Mutations in a minibinder against a bacterial DUF2147 domain-containing protein

Target, a bacterial DUF2147 domain-containing protein: MRKIGLAMLMVLTIATTCYAWDPTGMWGIEGRTDAKLKVNCLGNACSCSFQSAYGKFEATGYVKENKLLLVYNYLTKVSSNSYGFLVYERINDNRMVKKTLDPNGKVVGTDNWFRQ

Starting design, a 73-residue minibinder: MEEISEELREVLKEYKEDIKKDPAVRRLFREQLERNKDNPNAIEAFMLFVKYLTDEDYDVTEEDARKYFKKPQ

This is the structural model for those sequences.
Amino acid sequence: MRKIGLAMLMVLTIATTCYAWDPTGMWGIEGRTDAKLKVNCLGNACSCSFQSAYGKFEATGYVKENKLLLVYNYLTKVSSNSYGFLVYERINDNRMVKKTLDPNGKVVGTDNWFRQ
Amino acid sequence: MEEISEELREVLKEYKEDIKKDPAVRRLFREQLERNKDNPNAIEAFMLFVKYLTDEDYDVTEEDARKYFKKPQ
């Protein structure tokens, strides 16, 4: 029991440090068919592109634990924030919540996303 | 820029050393900036990002933002 307890602790520690969210894939917004985000991560470094009927942006980001930070800039003219930050928080492997941040980091919107 | 969201502040606090030291993410940021070198949206975003990563009290210039992501050391 004591030896098994130590091995279990080491396994849990290793599993925790090896377990990382990989948001690579295609993502959409629930209820929307026009919006999609392509995420491409190599380790923790991510490259992203977004398109919708509203416009297109590209982003680079970093994923750690359950959060993906993106720095985005629109490629098209938009009527609101043309650049800023996005924070996606993992709910599970197939769902995440986006917080849209303006250039000063103020939350200006939230959306529920799902893996396609 | 007086208040940034608590969430952005926490994410940047936890990530900034990793981002500084990760050559892959630094390359991706550099490549995004290069693709968008004539896009004011990109340079403005990167100027603010570098300001947050370095904890500067003053606005970061376009030249400083580009320099920050130039070639890893």

The site is a face of target strands and adjoining loops, contacted by three binder helices. Helix 1 runs past target Lys64, Leu69, Lys99 and Leu101. Helix 2 follows the strand from target Glu58 to Tyr62, and helix 3 lies over target Val71, Tyr83 and Phe85. All structures and outcomes here are computed, and none has been measured. Each step mutates the binder and is compared with the working design, the best so far.

Step 1. Phe29 to Trp, in helix 2, is predicted to weaken binding. Phenylalanine rests on target Thr60 and Val71, and tryptophan keeps both while reaching Gly61. Binder Asn41, however, loses contact with target Tyr83. The larger ring may disturb the seating of the neighbouring helix, and Phe29 stays.

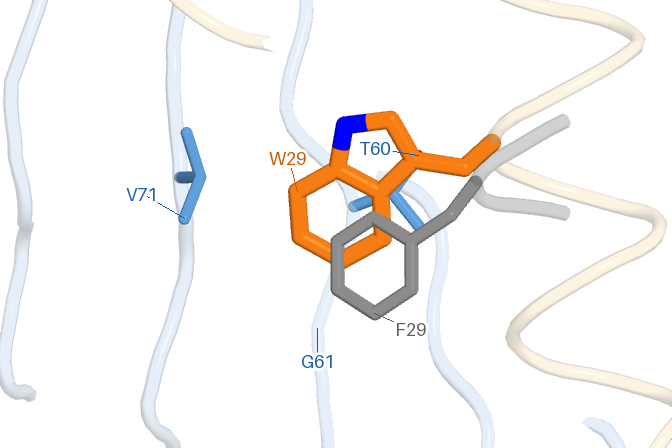
Phe29 to Trp beside target Thr60, Gly61 and Val71, with the old side chain gray, the new one orange and target residues blue. The close-ups each come from a single predicted structure, whose polar contacts are dashed; the discussion ignores those that don't recur across predictions.

Step 2. Ser5 to Tyr with Asn36 to Thr is expected to reduce affinity sharply. Ser5, in the loop before helix 1, hydrogen-bonds to the backbone of target Gly105, whereas tyrosine finds no lasting partner. In helix 2, Asn36 bonds to target Glu58 and Asn73, but the shorter threonine only grazes Glu58. Either loss could account for the result, and neither mutation is kept.

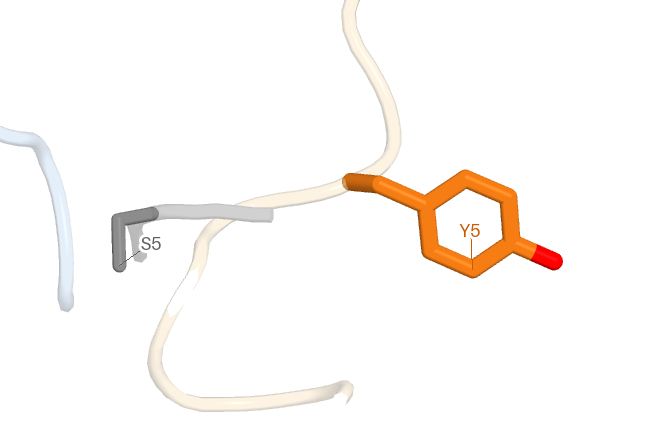
Ser5 to Tyr, with the old binder laid onto the new pose and no target residue close enough to draw.

Step 3. Ala42 to Glu and Tyr52 to Phe, both in helix 3, are together predicted to be damaging. Position 42 touches target Asn73 with either side chain. Tyr52 lies against target Phe85 and hydrogen-bonds to the backbone of Pro103, while phenylalanine holds neither contact. The hydroxyl may anchor the ring, although the new charge at position 42 could also contribute. The pair is dropped.

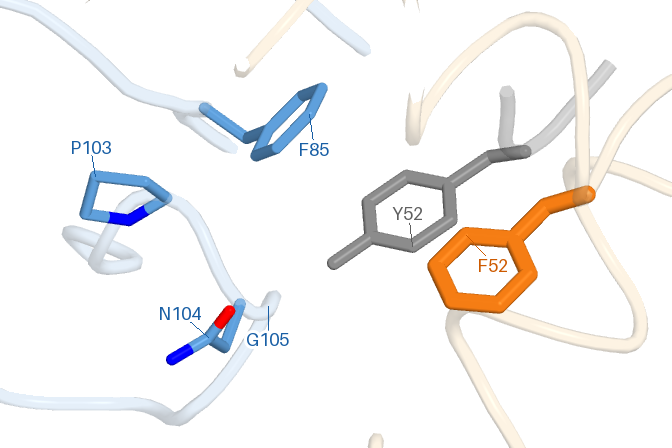
Tyr52 to Phe near target Phe85, Pro103, Asn104 and Gly105.

Step 4. Phe29 to Asn is predicted to be tolerated, with little change either way. Asparagine gives up target Val71 but hydrogen-bonds to Thr60, while binder Gln32 loses its own bonds to that threonine. One polar contact appears to stand in for others, so an aromatic ring is not essential here. The working design is unchanged.

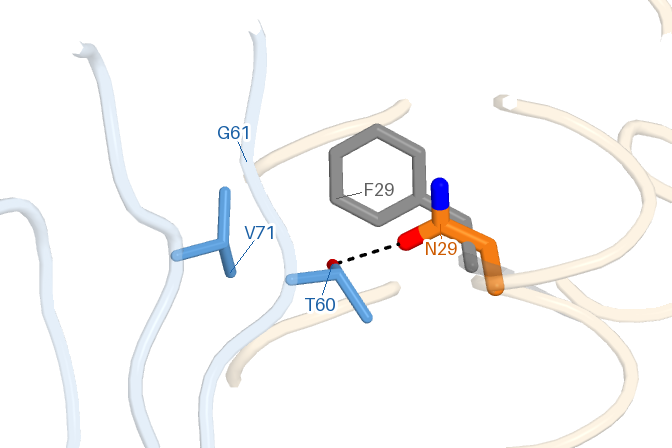
Phe29 to Asn beside target Thr60, Gly61 and Val71.

Step 5. Ala24 to Met with Phe29 to Tyr, both in helix 2, leaves expected affinity about the same. Methionine packs against target Leu42 and Ala45, where alanine only skimmed the latter, and tyrosine keeps the contacts with target Thr60 and Val71. Binder Leu8 meanwhile loses target Leu101 and Gly105, which may offset the added packing. Neither mutation is carried forward.

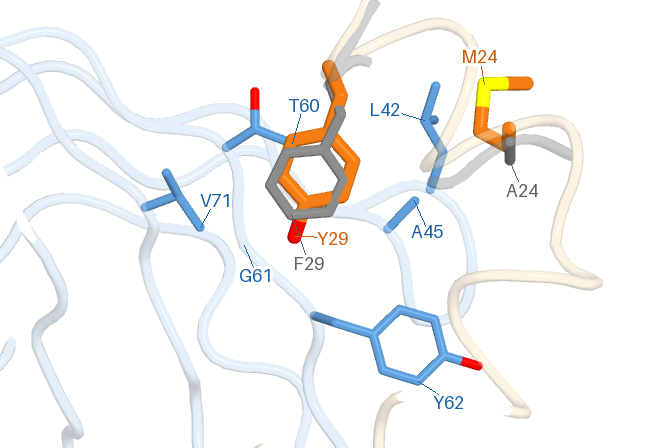
Phe29 to Tyr and Ala24 to Met, with target Leu42, Ala45, Thr60, Tyr62 and Val71 among the residues drawn.

Step 6. Ser5 to Gly with Glu7 to Tyr is predicted to strengthen binding. Glu7, in helix 1, forms a salt bridge with target Lys99 but sits near the like charge of Glu89. Tyrosine hydrogen-bonds to that glutamate and spreads over target Val87, Lys99, Leu101 and Val107. Gly5 makes a backbone hydrogen bond with target Asn104 in place of the bonds to Gly105. Relief of repulsion, wider packing and a more flexible loop could all contribute. Both mutations enter the working design.

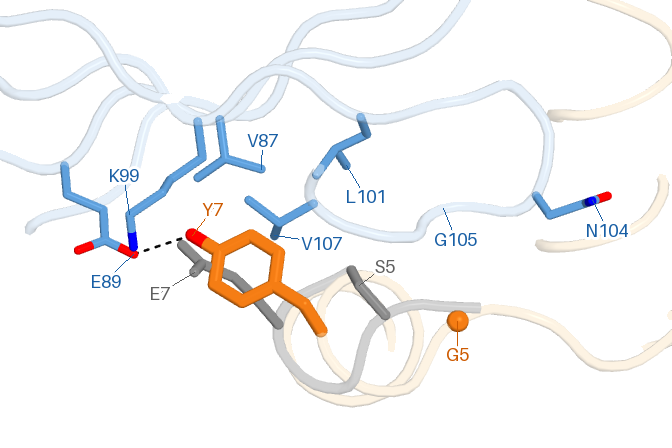
Glu7 to Tyr and Ser5 to Gly near target Val87, Glu89, Lys99, Leu101, Asn104 and Val107.

Step 7. With Phe49 to Ser, in helix 3, the design is expected to be a weaker binder. The ring covers target Val71 and Phe85, whereas serine scarcely reaches Val71. Binder Gln32 and Asn36 also lose hydrogen bonds to the target. A small polar residue probably leaves this hydrophobic patch poorly filled, and Phe49 is retained.

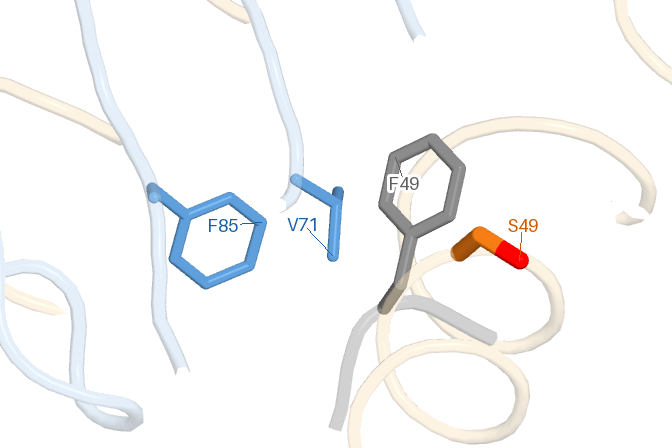
Phe49 to Ser beside target Val71 and Phe85.

Step 8. Gly5 to Ala with Asp18 to Gln is predicted to be severely damaging. Alanine lacks the backbone bond to target Asn104. In helix 1, the neutral glutamine still touches target Tyr62 but forfeits the salt bridge with Lys64. The binder shifts, and its Tyr7 leaves target Val87, Glu89 and Lys99. Either mutation may release this helix, and both are discarded.

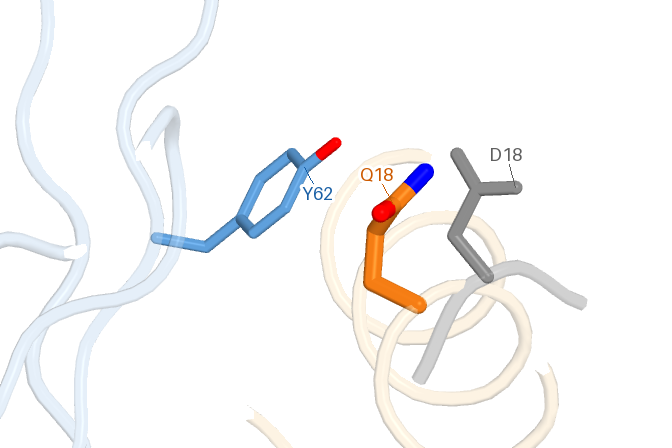
Asp18 to Gln beside target Tyr62, with the old binder laid onto the new pose.

Step 9. Tyr15 to Met, in helix 1, is expected to enhance affinity. Both residues pack against target Tyr62, Lys64, Lys67 and Leu69, but methionine cannot make tyrosine's hydrogen bonds to the backbone of the two lysines. The contacts alone do not explain the gain, though a flexible nonpolar chain may fit here more easily than a rigid ring. Met15 joins the working design.

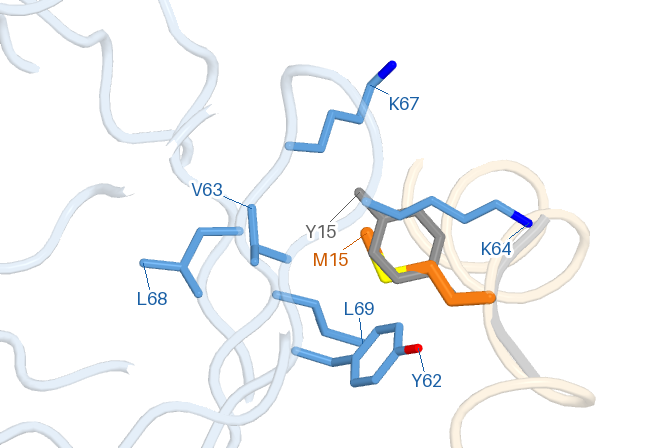
Tyr15 to Met among target residues including Tyr62, Lys64, Lys67 and Leu69.

Step 10. Phe49 to His is predicted to weaken binding greatly. Histidine keeps no steady contact with the target, leaving Val71 and Phe85 without their partner, and binder Leu28 and Gln32 lose hydrogen bonds along the target strands. A ring alone is evidently insufficient, and the patch seems to need a nonpolar one. Phe49 remains.

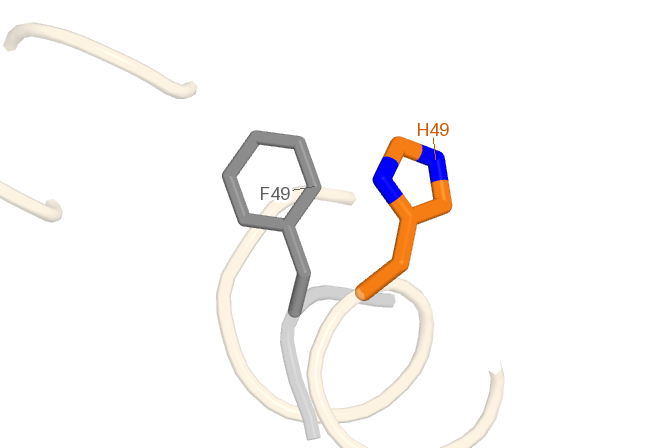
Phe49 to His, with the old binder laid onto the new pose and no target residue near enough to show.

Step 11. Arg35 to Gln with Asn41 to Asp is expected to give a much weaker binder. Glutamine removes the salt bridge from helix 2 to target Glu58. In helix 3, Asn41 hydrogen-bonds to the backbone of target Tyr74 and Thr76. Aspartate, whose side chain cannot donate such bonds, pairs with target Ser82 instead and still touches Tyr83. The two effects cannot be separated, and neither mutation is adopted.

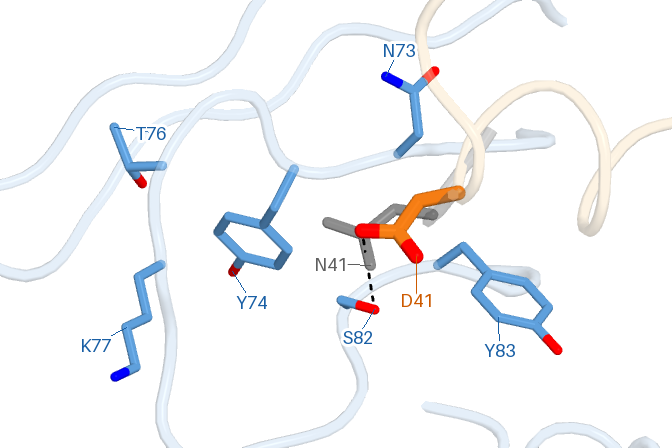
Asn41 to Asp near target Asn73, Tyr74, Thr76, Ser82 and Tyr83.

Step 12. A reduction in affinity is expected from Phe29 to Ala with Gln32 to Lys. Alanine loses target Val71 and hardly meets Thr60. Gln32, in helix 2, hydrogen-bonds to the backbone of target Glu58, Thr60 and Val71 and to the side chains of Thr60 and Asn73. Lysine keeps only the bond to Asn73. An amide both donates and accepts, which probably suits this network better, but the lost ring may also matter. The pair is set aside.

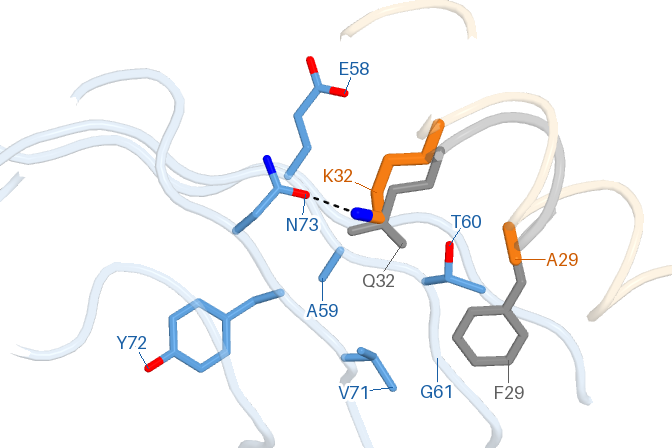
Gln32 to Lys and Phe29 to Ala near target Glu58, Ala59, Thr60, Val71 and Asn73.

Step 13. Asn39 to Asp, in the loop between helices 2 and 3, is predicted to be highly damaging. Asparagine hydrogen-bonds to the backbone of target Tyr74, while aspartate has no stable contact. Binder Leu28 and Gln32 lose backbone bonds to the target as well. Since the two side chains are alike in size, the likely cause is the exchange of a donor for a negative charge. Asn39 stays.

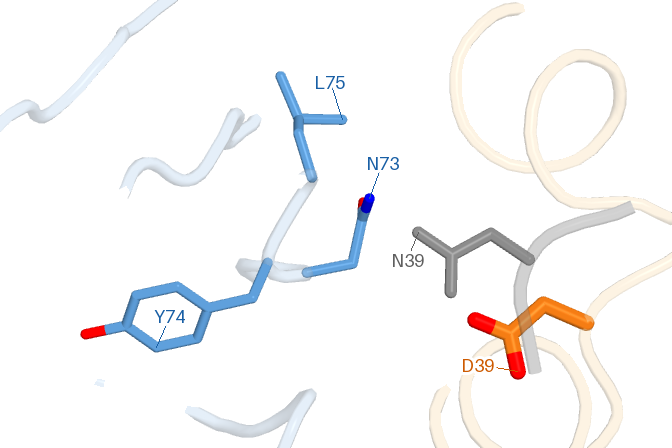
Asn39 to Asp beside target Asn73, Tyr74 and Leu75.

Step 14. Binder Ala45 to Gln, in helix 3, is predicted to weaken binding severely. Alanine sits against target Tyr83. The variant cannot be placed on the target with confidence, so its contacts are unknown. A long polar side chain may not fit where the helix approaches so closely, and the alanine is kept.

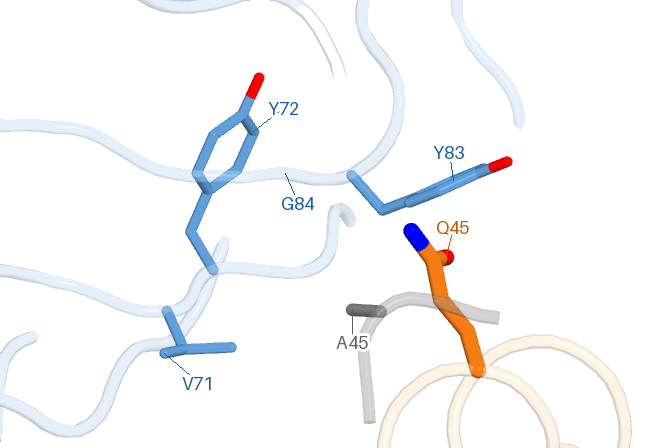
Ala45 to Gln near target Val71, Tyr72, Tyr83 and Gly84, with the variant laid onto the earlier design's pose.

Step 15. Tyr7 to Asn with Ile19 to Leu, both in helix 1, is predicted to be tolerated, without clear gain or loss. Of tyrosine's partners, asparagine retains only target Val107, while leucine touches target Tyr62 just as isoleucine does. Unless Leu19 compensates, the broad packing of Tyr7 is dispensable, and step 6 may owe more to removing the glutamate or introducing Gly5. The working design keeps Tyr7 and Ile19.

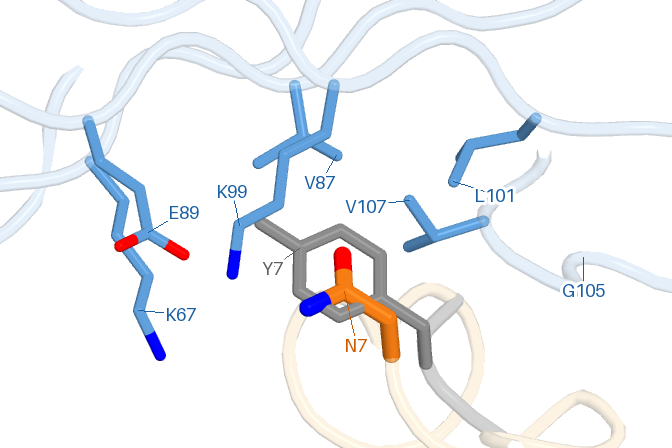
Tyr7 to Asn among target residues including Val87, Glu89, Lys99, Leu101 and Val107.

Step 16. Binder Ala45 to Pro is expected to reduce affinity substantially. Proline preserves the contact with target Tyr83, but binder Gln32 loses its bonds to the backbone of target Glu58 and Val71, and binder Asn36 its bond to target Asn73. Proline lacks a backbone NH and may distort helix 3. Together with step 14, this suggests a need for a small, helix-forming residue, and alanine remains.

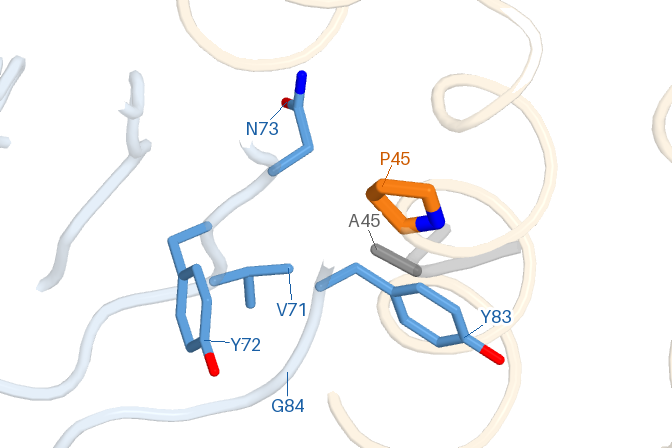
Ala45 to Pro near target Val71, Tyr72, Asn73, Tyr83 and Gly84.

Step 17. Val25 to Leu with Phe49 to Tyr is expected to produce a far weaker binder. In helix 2, leucine keeps valine's contacts with target Ala45 and Tyr62 and adds Gly61. Tyr49 settles on neither target Val71 nor Phe85, and binder Leu28, Gln32 and Asn36 lose hydrogen bonds. A poorly accommodated hydroxyl would agree with the serine and histidine results, although crowding by Leu25 is not excluded. Neither mutation is kept.

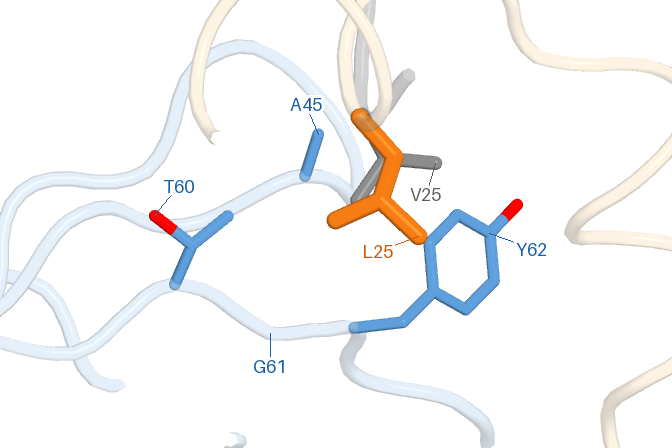
Val25 to Leu beside target Ala45, Thr60, Gly61 and Tyr62.

The best design overall is that of step 9, carrying Ser5 to Gly, Glu7 to Tyr and Tyr15 to Met. It is expected to be a much stronger binder than the starting design, and its interface is modelled with confidence.

Final design: MEEIGEYLREVLKEMKEDIKKDPAVRRLFREQLERNKDNPNAIEAFMLFVKYLTDEDYDVTEEDARKYFKKPQ

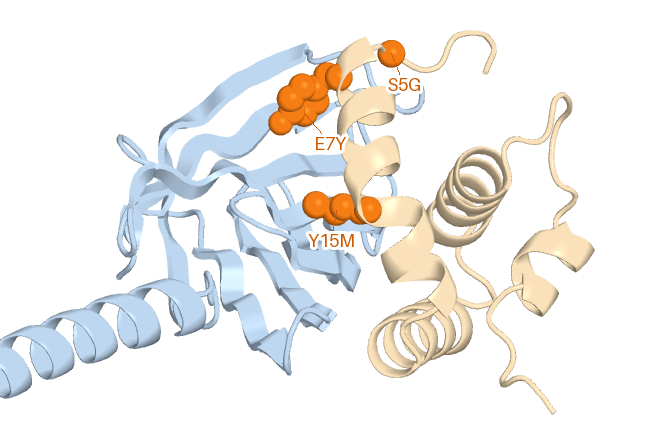
The final complex, with the target pale blue, the binder pale orange and side chains that differ from the start as orange spheres.

The predictions favor a binder with close nonpolar packing flanked by hydrogen bonds. Binder Phe49 covers target Val71 and Phe85, binder Ala45 fits against target Tyr83, and binder Met15 is preferred to tyrosine between target Tyr62 and Leu69. Binder Asn39 needs its amide at the target Tyr74 backbone. Evidence from paired mutations also supports keeping binder Gln32, Asn36, Asn41 and Tyr52 for their hydrogen bonds, Asp18 and Arg35 for their salt bridges to target Lys64 and Glu58, and Gly5 with a neutral residue at position 7. Binder position 29 accepts phenylalanine, asparagine and apparently tyrosine. The predictions argue against tryptophan there, polar groups at position 49, a long side chain or proline at position 45, and aspartate at position 39.